# Side-chain changes in a minibinder against 7,8-dihydroneopterin aldolase

Target, 7,8-dihydroneopterin aldolase from a Chloroflexota bacterium: MIESSSAHGADRLVIRGLELRCVVGVEDWERRMAQRLVVDVEVRGDFSTAADSDDFREALDYRAPCVQAAEIAAQGEYRLVETLADRIAGAVLRLSDRVEEVSVSVFKPLALAGFGKAEVRVEVVRGR

Starting minibinder, 64 residues: GPQEIIDKVLAMPQGDVEASVKQLAKEGVTFEQLAEAIQEAEDSETKGILKNWVQTYHKLEKEQ

The site on the target comprises a helical stretch (Asp28, Trp29, Arg32), the adjoining loop (Met33, Ala34), strand residues (Arg21, Gln35, Arg36) and a largely nonpolar loop from Pro109 to Lys117. The binder faces it with helices 3 and 4.

All complexes here are computer models, and every binding outcome is a prediction drawn from them, not a measurement. Each mutant is built on and compared with the best design so far, called the template.

## 1. Q39F+E40D

On binder helix 3, Gln39 lies against the target's Met33 and Gln35 and hydrogen-bonds to the backbone of Ala34 and Arg36, while Glu40 forms a salt bridge with Arg21. The mutant is predicted to bind far worse, and no reliable complex emerges. Phenylalanine cannot make those hydrogen bonds and aspartate has less reach, so either change could be responsible.

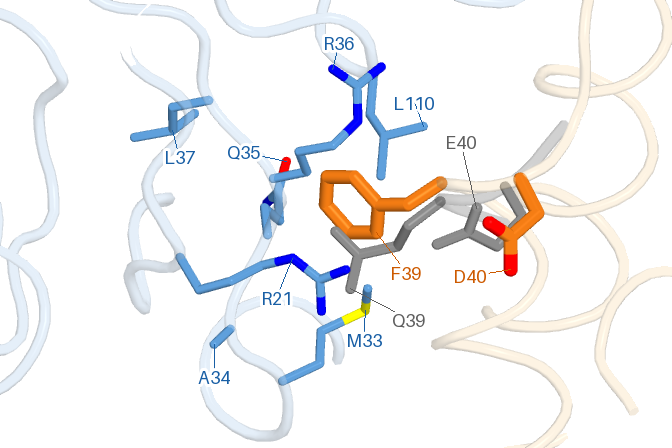
Q39F+E40D overlaid on the template's pose near target Arg21 and Met33 to Leu37, with old side chains gray, new ones orange and target residues blue. Here and below, any dashes link polar atoms that lie close in one sampled model; only those that persist from model to model count as bonds in the text.

## 2. S44F

Ser44, on binder helix 4, hydrogen-bonds to the backbone of target Gly116. With phenylalanine here, the design is expected to be a stronger binder and becomes the template. The ring rests on Gly116 and Lys117, and binder Lys51 gains contact with Ala113. Covering the flat surface that glycine leaves exposed is probably worth more than the serine's hydrogen bond.

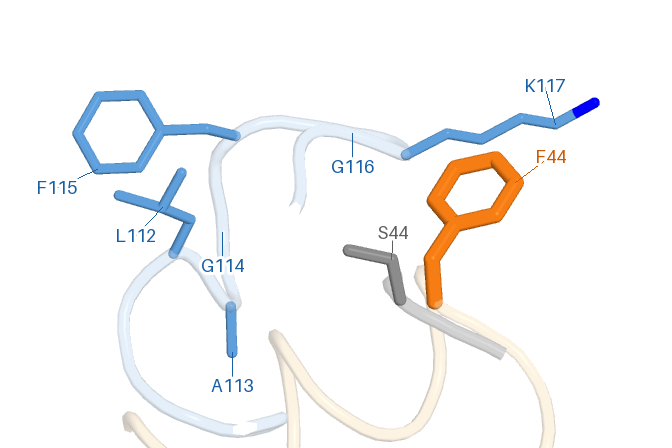
S44F beside target Leu112 to Lys117.

## 3. F31E

Phe31, on binder helix 3, packs against target Arg32. The glutamate mutant is predicted to bind far worse, with no dependable placement on the target. Although glutamate could in principle pair with arginine, this position seems to need a nonpolar face against the arginine's side chain.

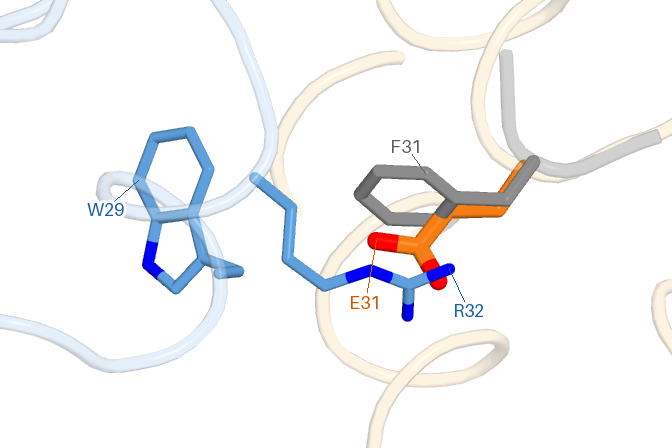
F31E overlaid on the template's pose, with target Trp29 and Arg32.

## 4. A35G

The methyl group of Ala35, on binder helix 3, touches target Met33. Predicted binding is about the same without it, and the template stands. Gly35 only grazes Met33, but binder Phe31 now reaches that methionine and Lys47 meets Leu110, which may offset the loss.

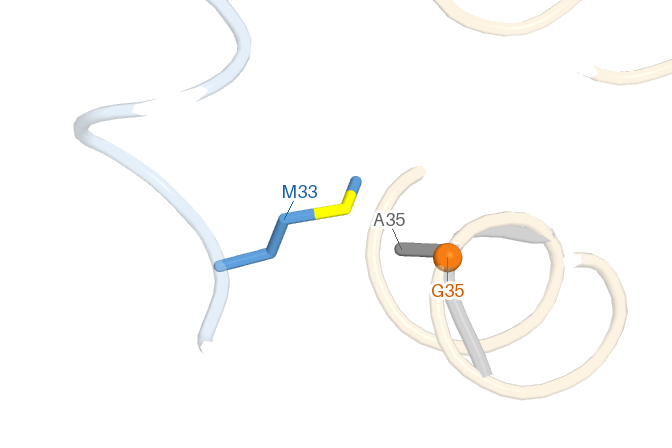
A35G beside target Met33.

## 5. K51V

Lys51, on binder helix 4, lies against target Trp29 and Ala113 and hydrogen-bonds to the backbone of Leu110 and Ala111. Valine is expected to make a weaker binder. It packs against Trp29, Leu110 and Ala113 but has no amine for the loop's carbonyls, and the bridge from binder Glu40 to Arg21 also disappears. Nonpolar contact apparently cannot replace the lost polar bonds.

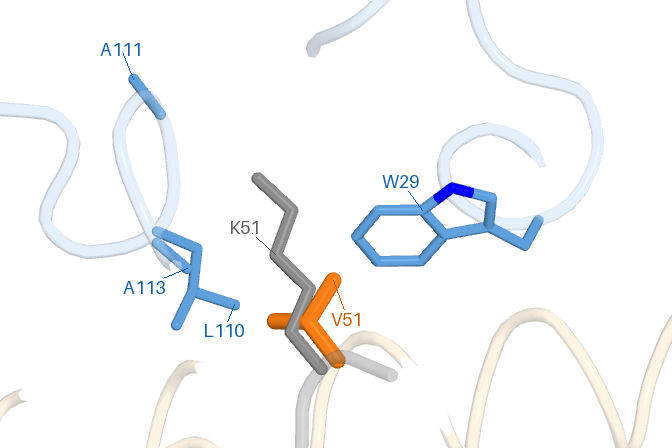
K51V among target Trp29, Leu110, Ala111 and Ala113.

## 6. I38M

Ile38, on binder helix 3, contacts target Leu110. Methionine leaves predicted binding essentially level and is not kept. The longer, flexible chain reaches Trp29 and Met33 as well as Leu110, so wider contact here is not in itself an advantage.

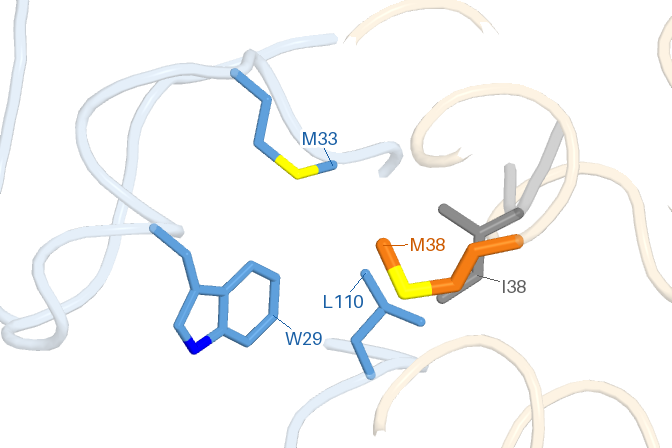
I38M with target Trp29, Met33 and Leu110.

## 7. E32Q

Binder Glu32, on helix 3, forms a salt bridge with the target's Arg32. The mutant is predicted to bind about as well as the template, which is retained. Glutamine hydrogen-bonds to the arginine's backbone instead, suggesting that the charge pair is dispensable.

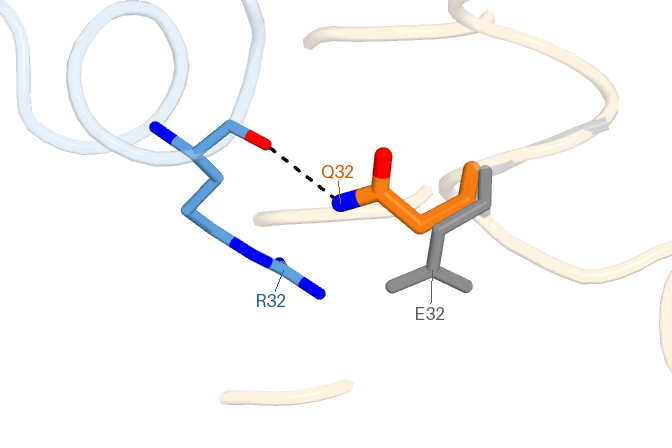
E32Q beside target Arg32.

## 8. Q39N

In the current template, binder Gln39 touches target Arg21 and Gln35 and hydrogen-bonds to the backbone of Arg36. Shortened by one methylene, it gives a mutant that is predicted to bind better and is carried forward. Asn39 keeps those contacts, packs against Arg36, bonds to the Ala34 backbone and adds a main-chain hydrogen bond to Arg36. Binder Phe31 also gains Met33, and Lys47 gains Leu110. The shorter amide probably lets the helix sit closer to the target's strand.

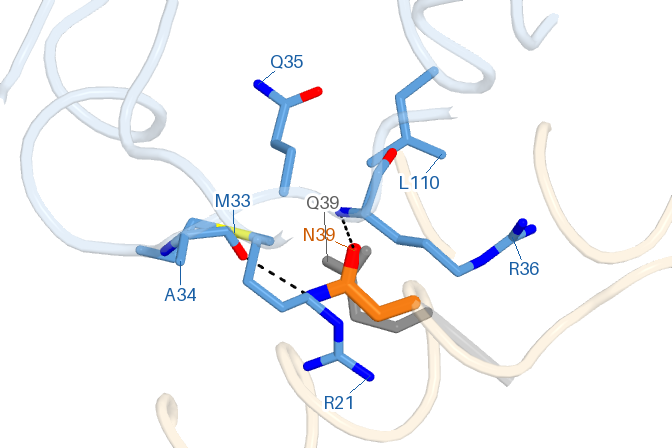
Q39N with target Arg21, Met33 to Arg36 and Leu110.

## 9. E32R

Binder Glu32 now only brushes target Arg32. Reversing its charge makes little difference to predicted binding, and the change is dropped. The new arginine finds no lasting partner, and binder Phe31 loses touch with Met33. As with glutamine, the result suggests a peripheral position.

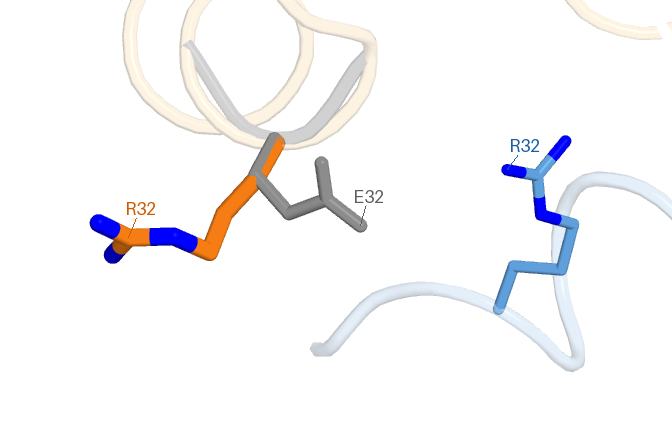
E32R near target Arg32.

## 10. F31Y+N39S

Binder Phe31 rests on target Arg32 and Met33, while Asn39 bonds to the backbone of Ala34 and Arg36. This double mutant is expected to be a much weaker binder, and its position on the target is uncertain. Tyrosine adds a hydroxyl to a packed ring, and serine may be too short to replace the amide, but their effects cannot be separated.

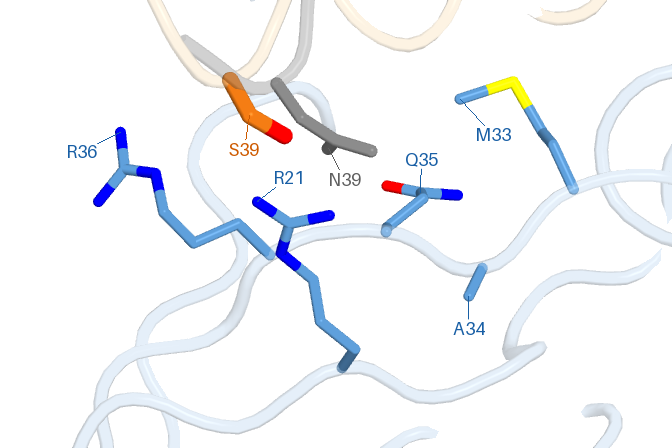
N39S overlaid on the template's pose, with target Arg21 and Met33 to Arg36.

## 11. N39F

Besides its hydrogen bonds, binder Asn39 packs against target Arg21, Gln35 and Arg36. Phenylalanine alone is predicted to bind far worse, leaving no trustworthy pose. A bulky ring would probably crowd the strand and leave its backbone groups without partners.

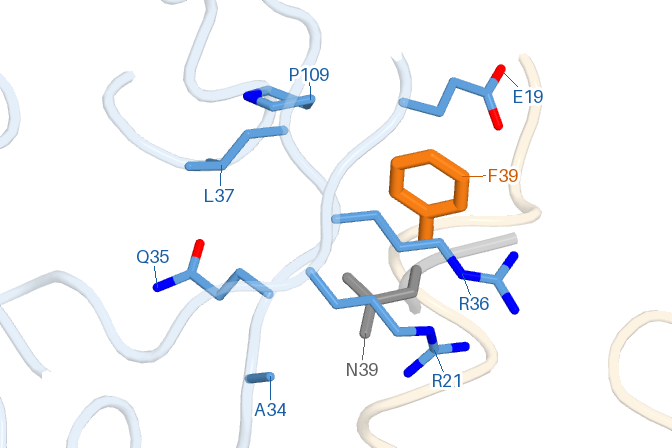
N39F near target Glu19, Arg21, Ala34 to Leu37 and Pro109.

## 12. N39K

Lysine next replaces the same binder asparagine, removing the amide that meets target Ala34 and Arg36. The prediction is for much worse binding, again without a well-defined complex. Lysine can donate hydrogen bonds but cannot accept them, and its length and positive charge probably suit a spot beside Arg21 and Arg36 poorly.

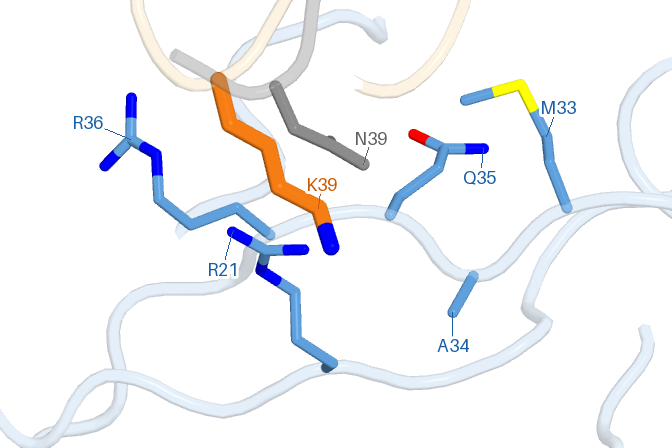
N39K overlaid on the template's pose, with target Arg21 and Met33 to Arg36.

## 13. I38H+E40D

Binder Ile38 contacts target Leu110, and Glu40 pairs with Arg21. A far weaker binder is expected from this combination. His38 scarcely reaches Met33, Asp40 holds no steady contact, and binder Lys51 loses its bonds to the Leu110 and Ala111 backbone. Phe31 also leaves Met33, although Phe44 gains Leu110. A polar ring in nonpolar surroundings, a shortened acid, or both may have shifted the interface.

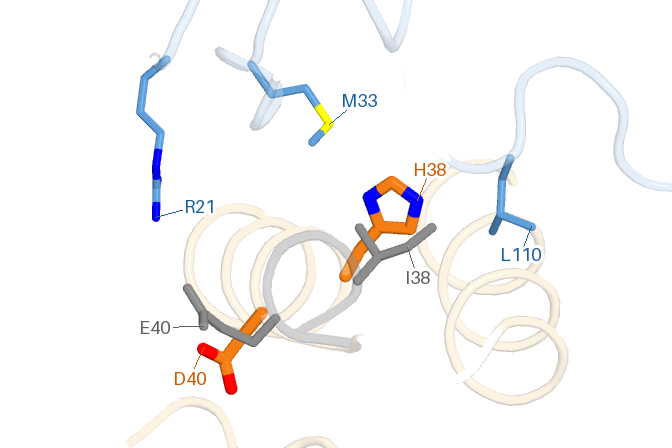
I38H+E40D with target Arg21, Met33 and Leu110.

## 14. A35G+I38A

Binder Ala35 and Ile38 lie against target Met33 and Leu110, respectively. With both trimmed, the mutant is predicted to bind better, and it becomes the template. Each new residue barely reaches its former partner, so the contacts do not explain the gain, though less bulk may let the helix settle. A35G alone was neutral on an earlier template, but I38A is untested alone, so the credit belongs to the pair.

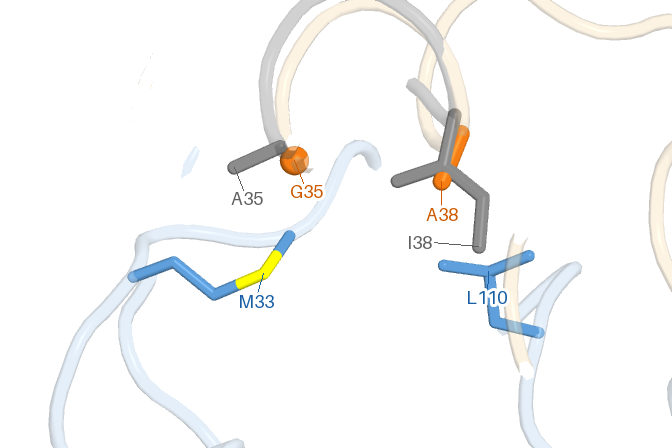
A35G+I38A with target Met33 and Leu110.

## 15. F31W

Binder Phe31 now nestles among target Trp29, Arg32 and Met33. The tryptophan mutant is predicted to bind worse. It touches the same residues, so the contacts offer no explanation, but the larger ring may fit the space less comfortably.

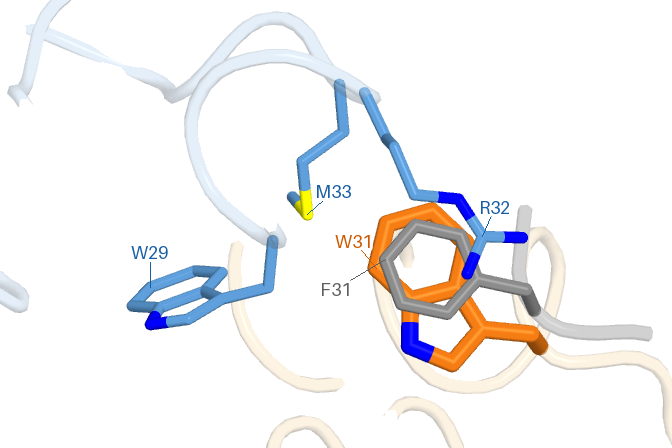
F31W among target Trp29, Arg32 and Met33.

## 16. K47L+W53Y

On binder helix 4, Lys47 leans on target Leu110, whereas Trp53 has no persistent target contact. Expected binding is roughly unchanged, so neither change is adopted. Leu47 touches Pro109 instead, and Tyr53 also stays clear of the target. Binder Ala38, Asn39 and Ala41 gain contacts with Leu110, Arg21 and Arg36, respectively, to no evident benefit.

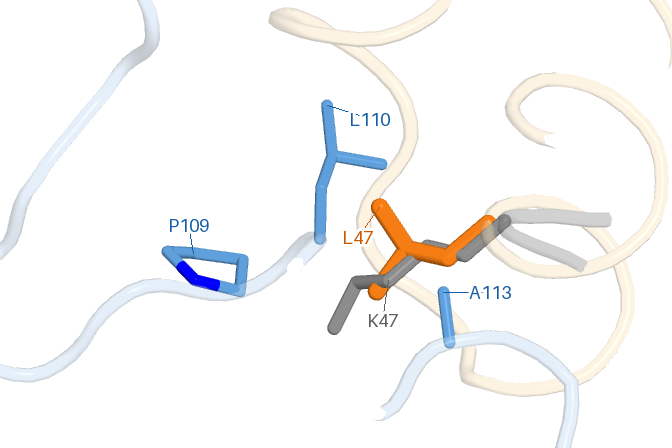
K47L with target Pro109, Leu110 and Ala113.

## The final design and what the target favors

The best design is mutant 14, which carries A35G+I38A+Q39N+S44F. It is predicted to bind far better than the starting design, with a confidently modelled interface.

Final sequence: GPQEIIDKVLAMPQGDVEASVKQLAKEGVTFEQLGEAANEAEDFETKGILKNWVQTYHKLEKEQ

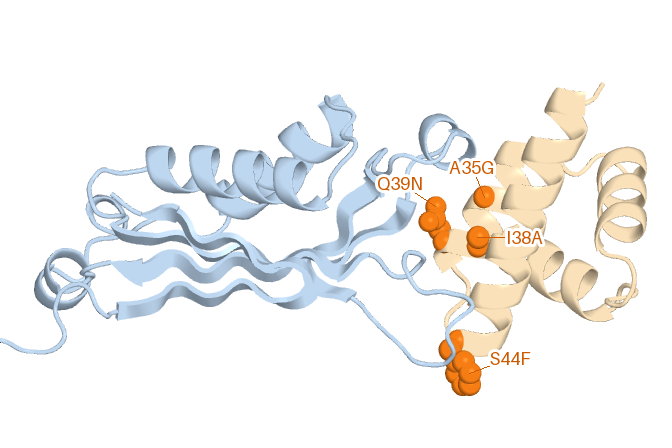
The final complex, with the target pale blue, the binder pale orange and side chains that differ from the start as orange spheres.

On binder helix 3, the predictions favor phenylalanine at 31, against target Trp29, Arg32 and Met33, and the short amide of asparagine at 39, bonded to the backbone of Ala34 and Arg36. Small residues at 35 and 38 are favored together, while position 32 tolerates acidic, neutral and basic side chains. Binder Glu36 and Glu40 pair with target Arg21.

On helix 4, they favor phenylalanine at 44, over target Gly116 and Lys117, and lysine at 51, whose chain lies on Trp29 while its amine meets the backbone of Leu110 and Ala111. Binder Val54, Gln55 and His58 also cover Trp29, and Glu61 and Lys62 pair with target Arg32 and Asp28, although none of these five was varied.

The predictions argue against glutamate or tryptophan at 31, phenylalanine or lysine at 39, and valine at 51. F31Y, I38H, N39S and E40D also call for caution, though each fared poorly only in combination with another change.